# Reading a Binder Interface on Sm D3

## The target surface

Begin with a lysine. On the surface we study it is the only positively charged residue, and its neighbours are mostly greasy: leucine, isoleucine, methionine, phenylalanine. What should a binder place beside it, and what beside them? The target is the small nuclear ribonucleoprotein Sm D3 from Peronosporaceae, a member of the protein ring that assembles on spliceosomal RNA.

Target sequence: VGIPTILLHDGEGTIVSIEMKTGETYRGLLDETEDNMNCVMRDAVRTDMNGNTTQVEQVYLRGSQILFIVFPD

The lysine is K21. The greasy stretch runs L67, F68, I69, V70, F71, with I3, P4, L7 and M37 also on the surface. The binder is a minibinder of 84 residues, and the model finds no dependable way to dock its starting form.

Starting binder: DSEESEIIGIFFIMYDDKIFFILIIERPGGHTIVIALGHDFDEFDKVFNALFNFLKELGFSEEELEELRKEFEELREEVEEYLN

A model of the two together, with the target as the first chain:
């Protein structure tokens, strides 16, 4: 069953929020996704565990480090 | 239901050696899907806590979140029985 992979690919081109096992959160454009849940985000805002925000032009997120992804409507 | 946000679907999925916990949330403008990942059930305490905090930000009450926790644990037990 490939439902999680289908949902991930369907979200490409949208603004999503991704929470990482490290406690960081990224919100931005989901640019590319891979079948193993690795993701490329663009124009994202990184929020650390203390609430500090940083702009990130591009970031590669490994699926093994992702806690959850929130997709838009 | 009279609330603006409501969880209408909860799924555990085994795929590619991972466990996925998927929530479908109904809102006035449509549905929001949350995909949570874990490599085993021991990791789901962290996943659930992070998800709990996210749902609080969406406005779910403590009572609603406790109900979700109970449903999560029931589904966890069902998945474990299936795997055994």
């Amino acid at each position: 069953v490939g439902i999680p992979t289908i949902l991930l690919h369907d979200g490409e081109g949208t603004i999503v929020s991704i929470e990482m096992k490290t406690g960081e959160t990224y919100r931005g454009l989901l640019d590319e996704t891979e079948d193993n849940m690795n993701c490329v985000m663009r124009d994202a805002v990184r929020t650390d565990m203390n609430g500090n925000t940083t702009q990130v032009e591009q970031v590669y997120l490994r699926g093994s480090q992702i806690l959850f992804i929130v997709f838009p409507d | 239901d009279s609330e603006e946000s409501e969880i209408i679907g909860i799924f555990f999925i085994m795929y590619d050696d991972k466990i996925f916990f998927i929530l479908i949330i109904e809102r006035p403008g449509g549905h929001t899907i949350v995909i949570a990942l874990g490599h085993d059930f021991d990791e789901f305490d962290k996943v659930f806590n992070a998800l709990f905090n996210f749902l609080k930000e969406l406005g779910f009450s403590e009572e609603e979140l406790e109900e979700l926790r109970k449903e999560f644990e029931e589904l966890r037990e069902e998945v474990e029985e299936y795997l055994n």

Every structure and every outcome here is computed; no experiment has checked any of them. Each step tests replacements on the running best, the most favorable design so far.

## Strand 3 and the face of helix 1

Q: We replace two residues in the binder's strand 3, I33T and I35L. With no dependable starting pose, the old contacts are unknown. The variant is predicted to be a better binder than the running best: agree or disagree?

A: Agree, the model expects better binding, and both replacements are carried forward. T33 now rests on the target's L7 and pairs backbone to backbone with F71. L35 covers L7 and F71 and pairs the same way with I69. Probably a greasy leucine suits this greasy patch, though the two effects can't be separated.

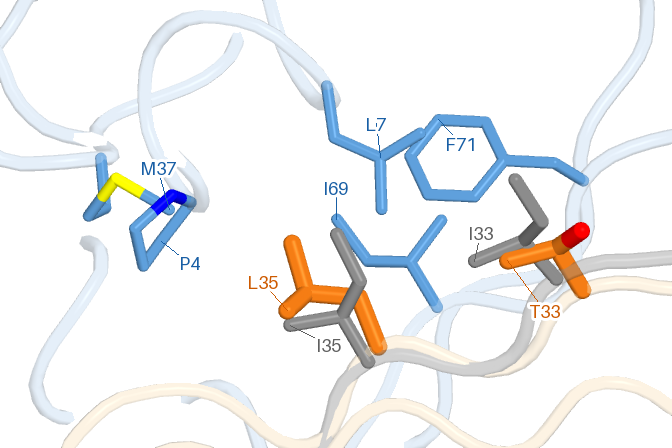
The I33T and I35L replacements near target residues P4, L7, M37, I69 and F71, with the old side chains in gray, the new ones in orange and the target in blue. These views use one predicted model apiece and draw its polar contacts as dashes; a bond that most other predictions lack is treated as absent in the text.

Q: Next come T33S in strand 3 and F54S in helix 1. T33 touches the target's L7 and bonds through its backbone to F71; F54 lies against F68 and V70. Should we prioritize this pair when choosing which binders to make?

A: No, deprioritize it; predicted binding falls, and the running best stays. The model no longer places either serine reliably. Both new side chains are smaller, and F54S also puts a polar group where an aromatic ring met greasy residues, which may be the cost.

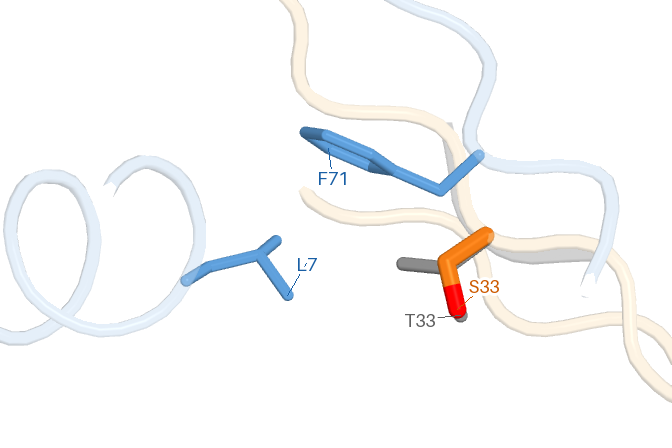
The T33S replacement, with target residues L7 and F71.

Q: Now L37A in strand 3, together with F54A in helix 1. L37 covers the target's M37 and I66 and pairs with L67 through the backbone, while F54 again sits on F68 and V70. Does this weaken the modelled interaction?

A: Yes, the interaction is predicted to weaken, so neither alanine is kept. Neither has a trustworthy position against the target. Alanine is greasy but small, so lost bulk is a likely reason, at one position or both.

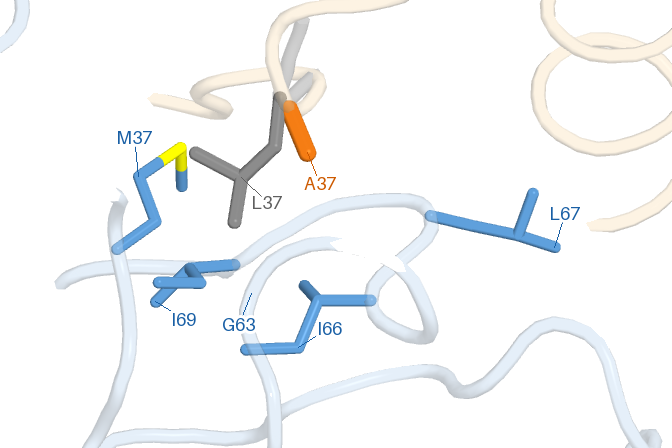
The L37A replacement, with target residues M37, G63, I66, L67 and I69.

Q: The same strand position goes the other way in size: L37F, joined by K46E in helix 1. L37 has the contacts just described. K46 touches K21 and L67, and its side chain hydrogen-bonds to K21's backbone. Is predicted binding preserved?

A: Preserved and improved, by the model's estimate, and both replacements join the running best. F37 reaches M37, G63 and I66, though the backbone pairing with L67 is no longer seen. E46 keeps L67. A larger greasy side chain, and one less positive charge near K21, may both help.

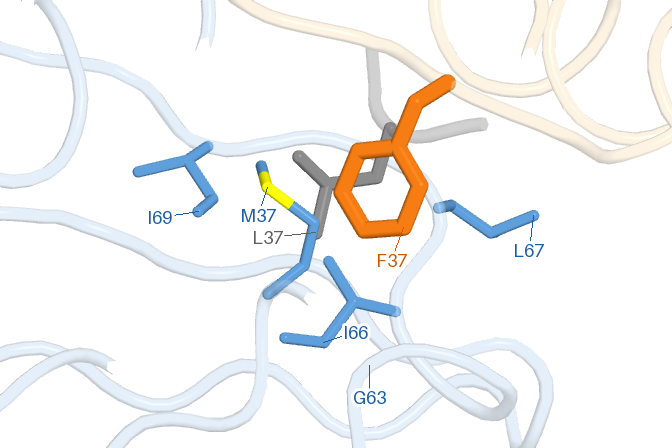
The L37F replacement, with target residues M37, G63, I66, L67 and I69.

Q: Two strand 3 residues change together, T33Y and F37H. T33 holds L7 and the backbone bond to F71; F37 covers M37, G63 and I66. Should we expect this variant to bind the target worse than the running best?

A: Yes, far worse in the prediction, and the running best is unchanged. Neither new side chain can be placed with assurance. Tyrosine is much bulkier than threonine, and histidine is more polar than phenylalanine, so either could disturb the fit.

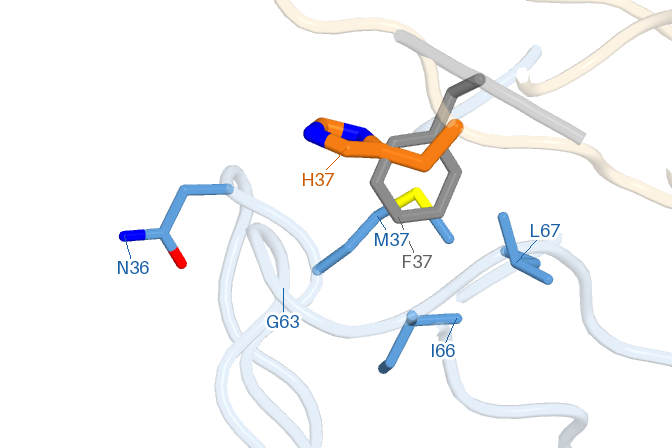
The F37H replacement, with target residues N36, M37, G63, I66 and L67.

## Strand 1, strand 2 and the neighbouring helix

Q: Three replacements arrive at once: Y15E in strand 1, V34I in strand 3 and V47S in helix 1. Y15 lies on the target's V1 and G2, V34 on F68, and V47 makes only slight contact with L67. The variant is predicted to be a better binder: agree or disagree?

A: Agree, predicted binding improves, and all three are kept. The side chains of E15 and S47 hydrogen-bond to the backbones of G2 and L67, while I34 covers V70 as well as F68. Elsewhere K18 meets M37, I22 meets P4 and E46 meets K21. The added polar bonds and greasy contact plausibly help, in unknown shares.

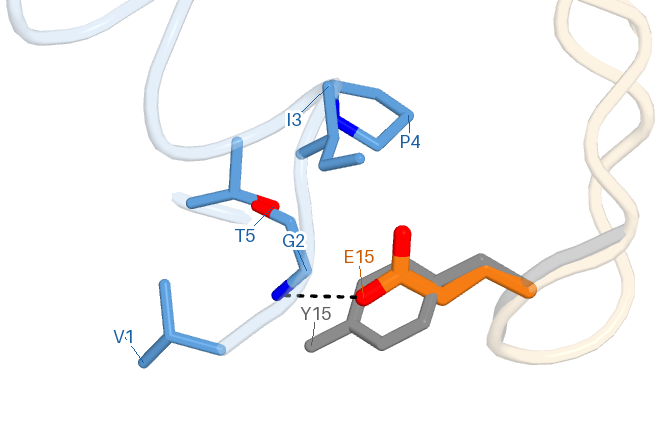
The Y15E replacement, with target residues V1, G2, I3, P4 and T5.

Q: K18M stands alone, in strand 2. K18 lies against the target's N36 and M37. Should we prioritize this replacement?

A: Yes, prioritize it; predicted binding rises, and M18 enters the running best. It touches M37 but not N36, so the gain isn't a matter of more neighbours. A likely reason is that an uncharged, greasy side chain suits M37 better than a lysine does.

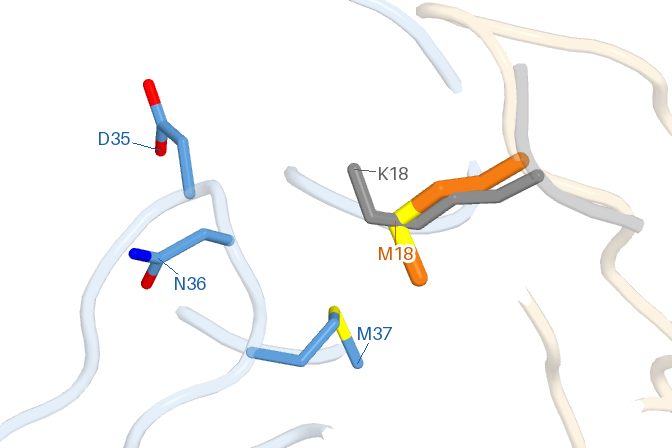
The K18M replacement, with target residues D35, N36 and M37.

Q: E15M in strand 1 is paired with A36F in strand 3. E15 touches G2 and hydrogen-bonds to its backbone; A36 only grazes L67 and F68. Does the pair weaken the modelled interaction?

A: Yes, by a large predicted margin, and the running best stands. M15 still touches G2 but has lost the hydrogen bond, which methionine can't readily replace. F36 gains contact with F68, yet H31's backbone bond to D73, E46's contact with K21 and A50's with L67 all disappear.

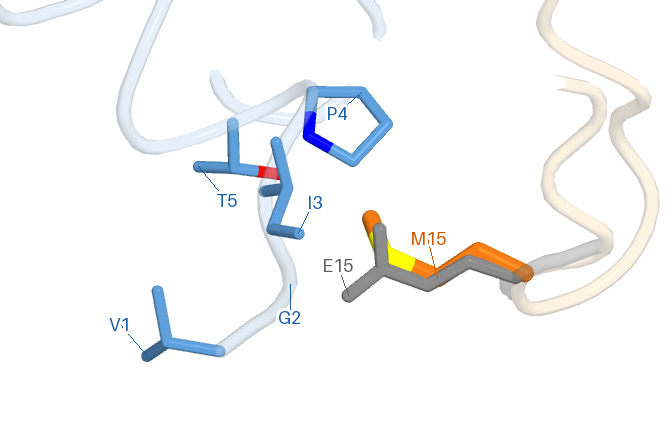
The E15M replacement, with target residues V1, G2, I3, P4 and T5.

Q: E15 changes again, to histidine, alongside L51F in helix 1. E15 has its bond and contact at G2, and L51 rests on F68. Is predicted binding preserved?

A: No, it is greatly reduced in the model, and neither replacement is kept. Neither new residue has a reliable position. Losing the glutamate's bond to G2 may matter, and so may the larger ring at 51; this pair can't tell us which.

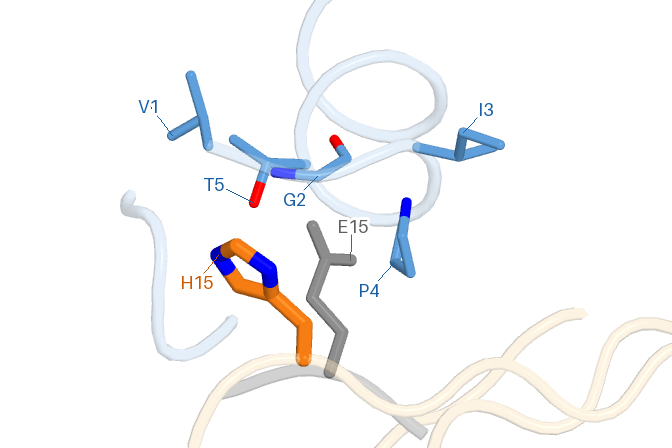
The E15H replacement, with target residues V1, G2, I3, P4 and T5.

## Around K21, and the outlying positions

Q: I22R in strand 2 comes with E43R in helix 1. I22 touches the target's L7, and E43 forms a salt bridge with K21. Should we expect weaker binding than the running best?

A: Yes, much weaker by prediction, so the running best remains. R22 still touches L7, but R43 puts positive charge close to positive K21, a likely source of repulsion. F37 gains a backbone pairing with L67 and contact with I69, while H31 loses its backbone bonds to D73 and T33 loses L7.

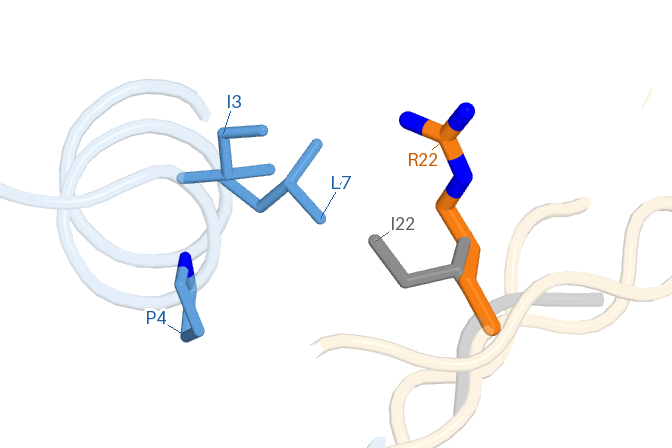
The I22R replacement, with target residues I3, P4 and L7.

Q: E6K, in strand 1, reverses a charge at a residue with no steady contact on the target. The variant is predicted to be a better binder: agree or disagree?

A: Disagree; it is predicted to be about equal, and the running best keeps E6. K6 finds no steady contact either. Distance from the target probably explains why even a reversed charge matters so little.

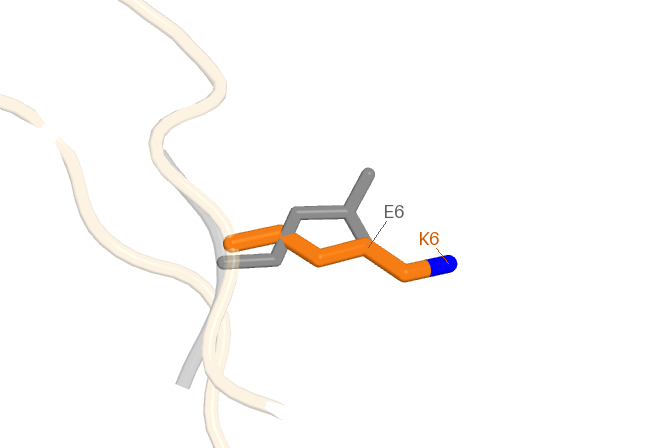
The E6K replacement, with no target residue close enough to be drawn.

Q: L35I in strand 3 is tested with E43R in helix 1. L35 covers L7, M37 and F71 and pairs with I69 through the backbone; E43 has its salt bridge to K21. Should this pair be prioritized?

A: No, deprioritize it; predicted binding falls steeply, and neither replacement is kept. I35 meets F68 and V70 in place of L35's partners, T33 loses L7, and the bonds around D73 rearrange. R43 again sits near K21, so repulsion is a reasonable suspect, but the change at 35 may contribute.

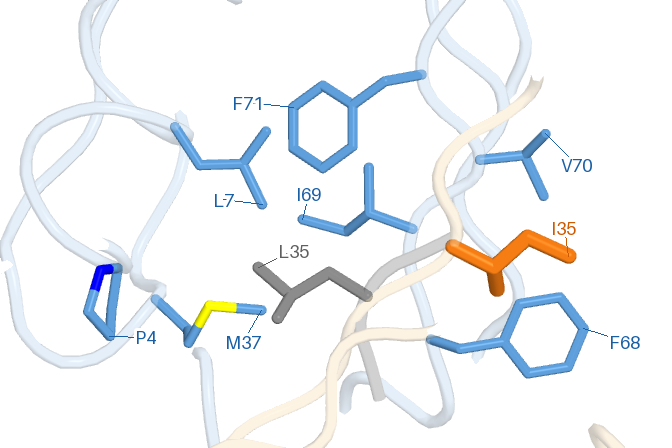
The L35I replacement, with target residues P4, L7, M37, F68, I69, V70 and F71.

Q: F20V in strand 2 joins E46S in helix 1. F20 covers P4 and M37; E46 touches K21 and L67. Does the pair weaken the modelled interaction?

A: Yes, the interaction is predicted to weaken greatly, and the running best holds. The whole pose shifts. V20 touches N36 and M37 but not P4, and S46 has no steady contact. F11 gains I3, P4 and L7, while I13 loses I3 and H31 loses D73. Two smaller side chains may simply fill less of the interface.

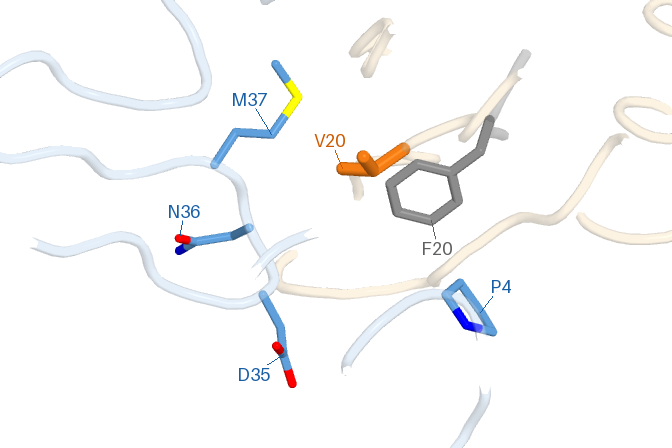
The F20V replacement, with target residues P4, D35, N36 and M37.

Q: E77K is in helix 2, where E77 has no steady contact with the target. Is predicted binding preserved?

A: Yes, essentially preserved in the model, though with no gain, so E77 stays. K77 also stands clear of the target. One backbone bond from H31 to D73 drops out without a visible penalty, and the contacts don't say why.

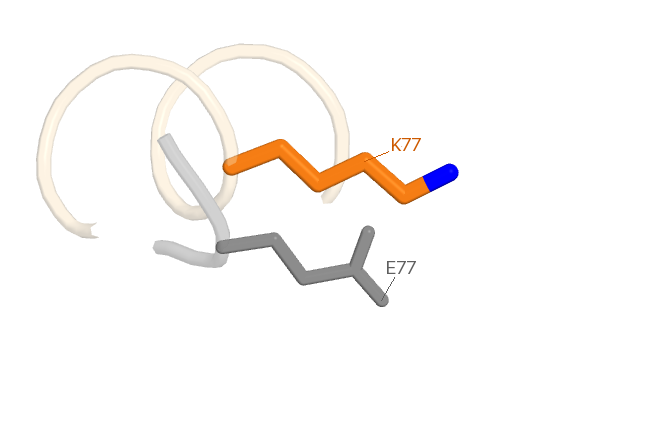
The E77K replacement, with no target residue close enough to be drawn.

## Strand edges and the helix beside them

Q: I13Q in strand 1 is combined with E43Y in helix 1. I13 covers I3 and P4, and E43 holds its salt bridge to K21. Should this variant be expected to bind worse than the running best?

A: Yes, worse by prediction, and both old residues remain. Q13 keeps only P4. Y43 touches K21, S64 and I66, and its side chain hydrogen-bonds to the backbones of G63, S64 and I66. Despite those gains, losing the opposite charge beside K21 may cost more, as may a polar residue at 13.

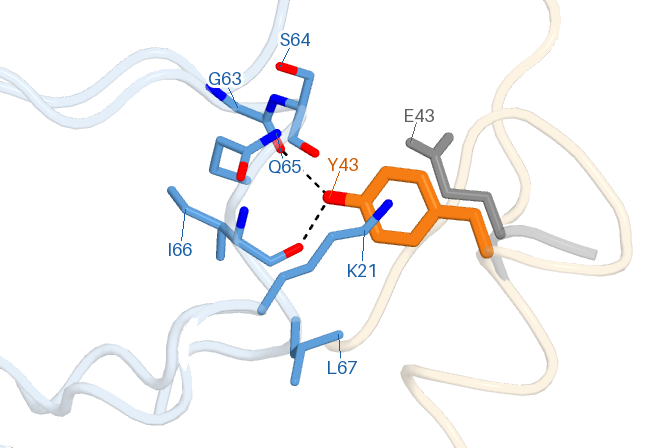
The E43Y replacement, with target residues K21, G63, S64, Q65, I66 and L67.

Q: Three replacements together: I34A and L35H in strand 3, and E46W in helix 1. I34 covers F68 and V70, L35 covers L7, M37 and F71 and pairs with I69, and E46 touches K21 and L67. The variant is predicted to be a better binder: agree or disagree?

A: Disagree; it is predicted to bind far worse, and none of the three is adopted. The model can't settle any of the new side chains. Less greasy surface at 34 and 35 is a likely factor, but the tryptophan's share is unknown.

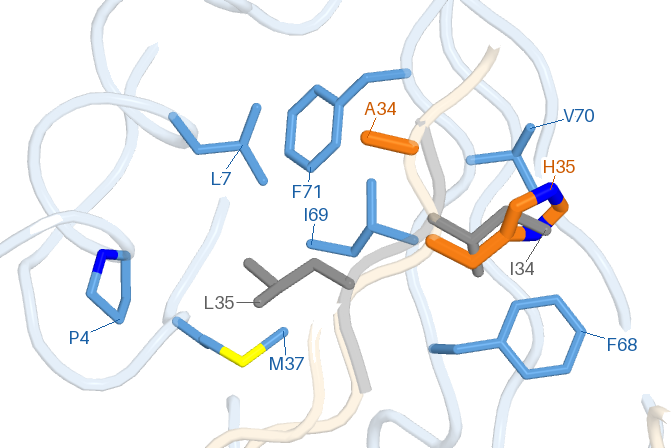
The I34A and L35H replacements, with target residues P4, L7, M37, F68, I69, V70 and F71.

Q: E15T in strand 1 is paired with L51Y in helix 1. E15 bonds to G2's backbone and touches G2, while L51 rests on F68. Should we prioritize this one?

A: No, deprioritize it; predicted binding drops sharply, and the running best is untouched. Neither new residue is placed dependably. Threonine is shorter and uncharged, and tyrosine is bulkier and more polar than leucine, so either may spoil the fit.

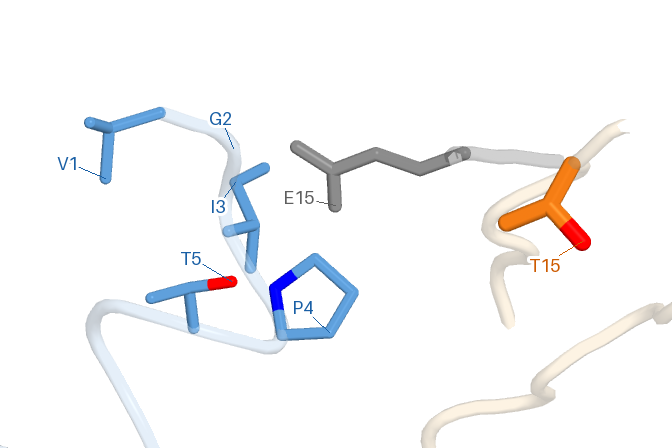
The E15T replacement, laid onto the earlier design's pose, with target residues V1, G2, I3, P4 and T5.

Q: F21L in strand 2 accompanies T32H in strand 3. F21 has no steady contact, and T32 makes only slight contact with V70 and F71. Does this weaken the modelled interaction?

A: No, it is predicted to tighten, and both replacements are carried forward. H32's side chain hydrogen-bonds to F71's backbone, while H31's backbone pairing with D73 is lost. L21 still touches nothing steadily. The new bond is a plausible reason, but F21L isn't tested apart from it.

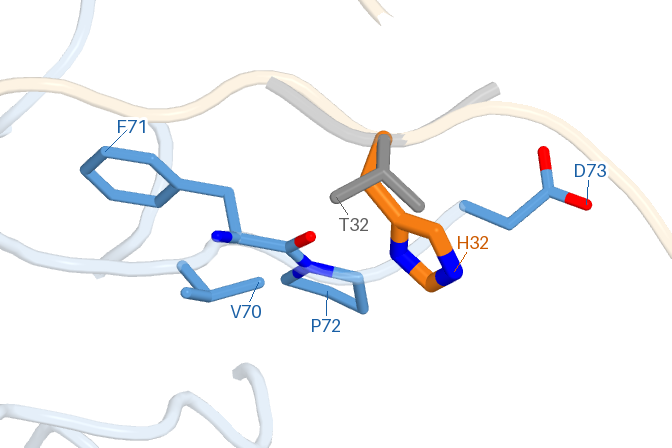
The T32H replacement, with target residues V70, F71, P72 and D73.

This last variant is the overall best, predicted to bind far better than the starting design, and the model now places its interface with confidence.

Final binder: DSEESEIIGIFFIMEDDMIFLILIIERPGGHHTILAFGHDFDEFDESFNALFNFLKELGFSEEELEELRKEFEELREEVEEYLN

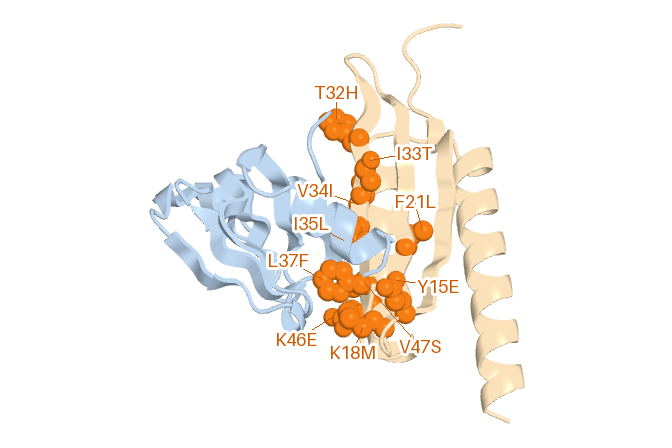
The whole final complex, with the target in pale blue, the binder in pale orange and the side chains that differ from the start as orange spheres.

## What this target wants from a binder

The predictions favor a greasy strand 3 along the target's L67 to F71: I34, L35 and F37, with T33 beside L7 and H32 bonding to F71's backbone. Alanine or histidine at 37 accompanies a loss, as do serine or tyrosine at 33, though always with a partner change. On strands 1 and 2, I13, F20 and I22 cover I3, P4, L7 and M37. M18 is the clearest lesson there, because K18M is tested alone.

Helix 1 needs both kinds of chemistry. L51 and F54 are greasy against F68, and S47 bonds to L67's backbone. Beside K21, the predictions favor the acidic E43; both variants with arginine there fall far, and tyrosine doesn't rescue the loss of charge. E46 also appears worth keeping. E15, bonded to G2, loses in all three of its later variants, but never alone.

So avoid positive charge near K21, and be wary of small or polar side chains on the greasy patch. Positions 6 and 77, far from the target, tolerate a reversed charge in the model, so they offer little to gain.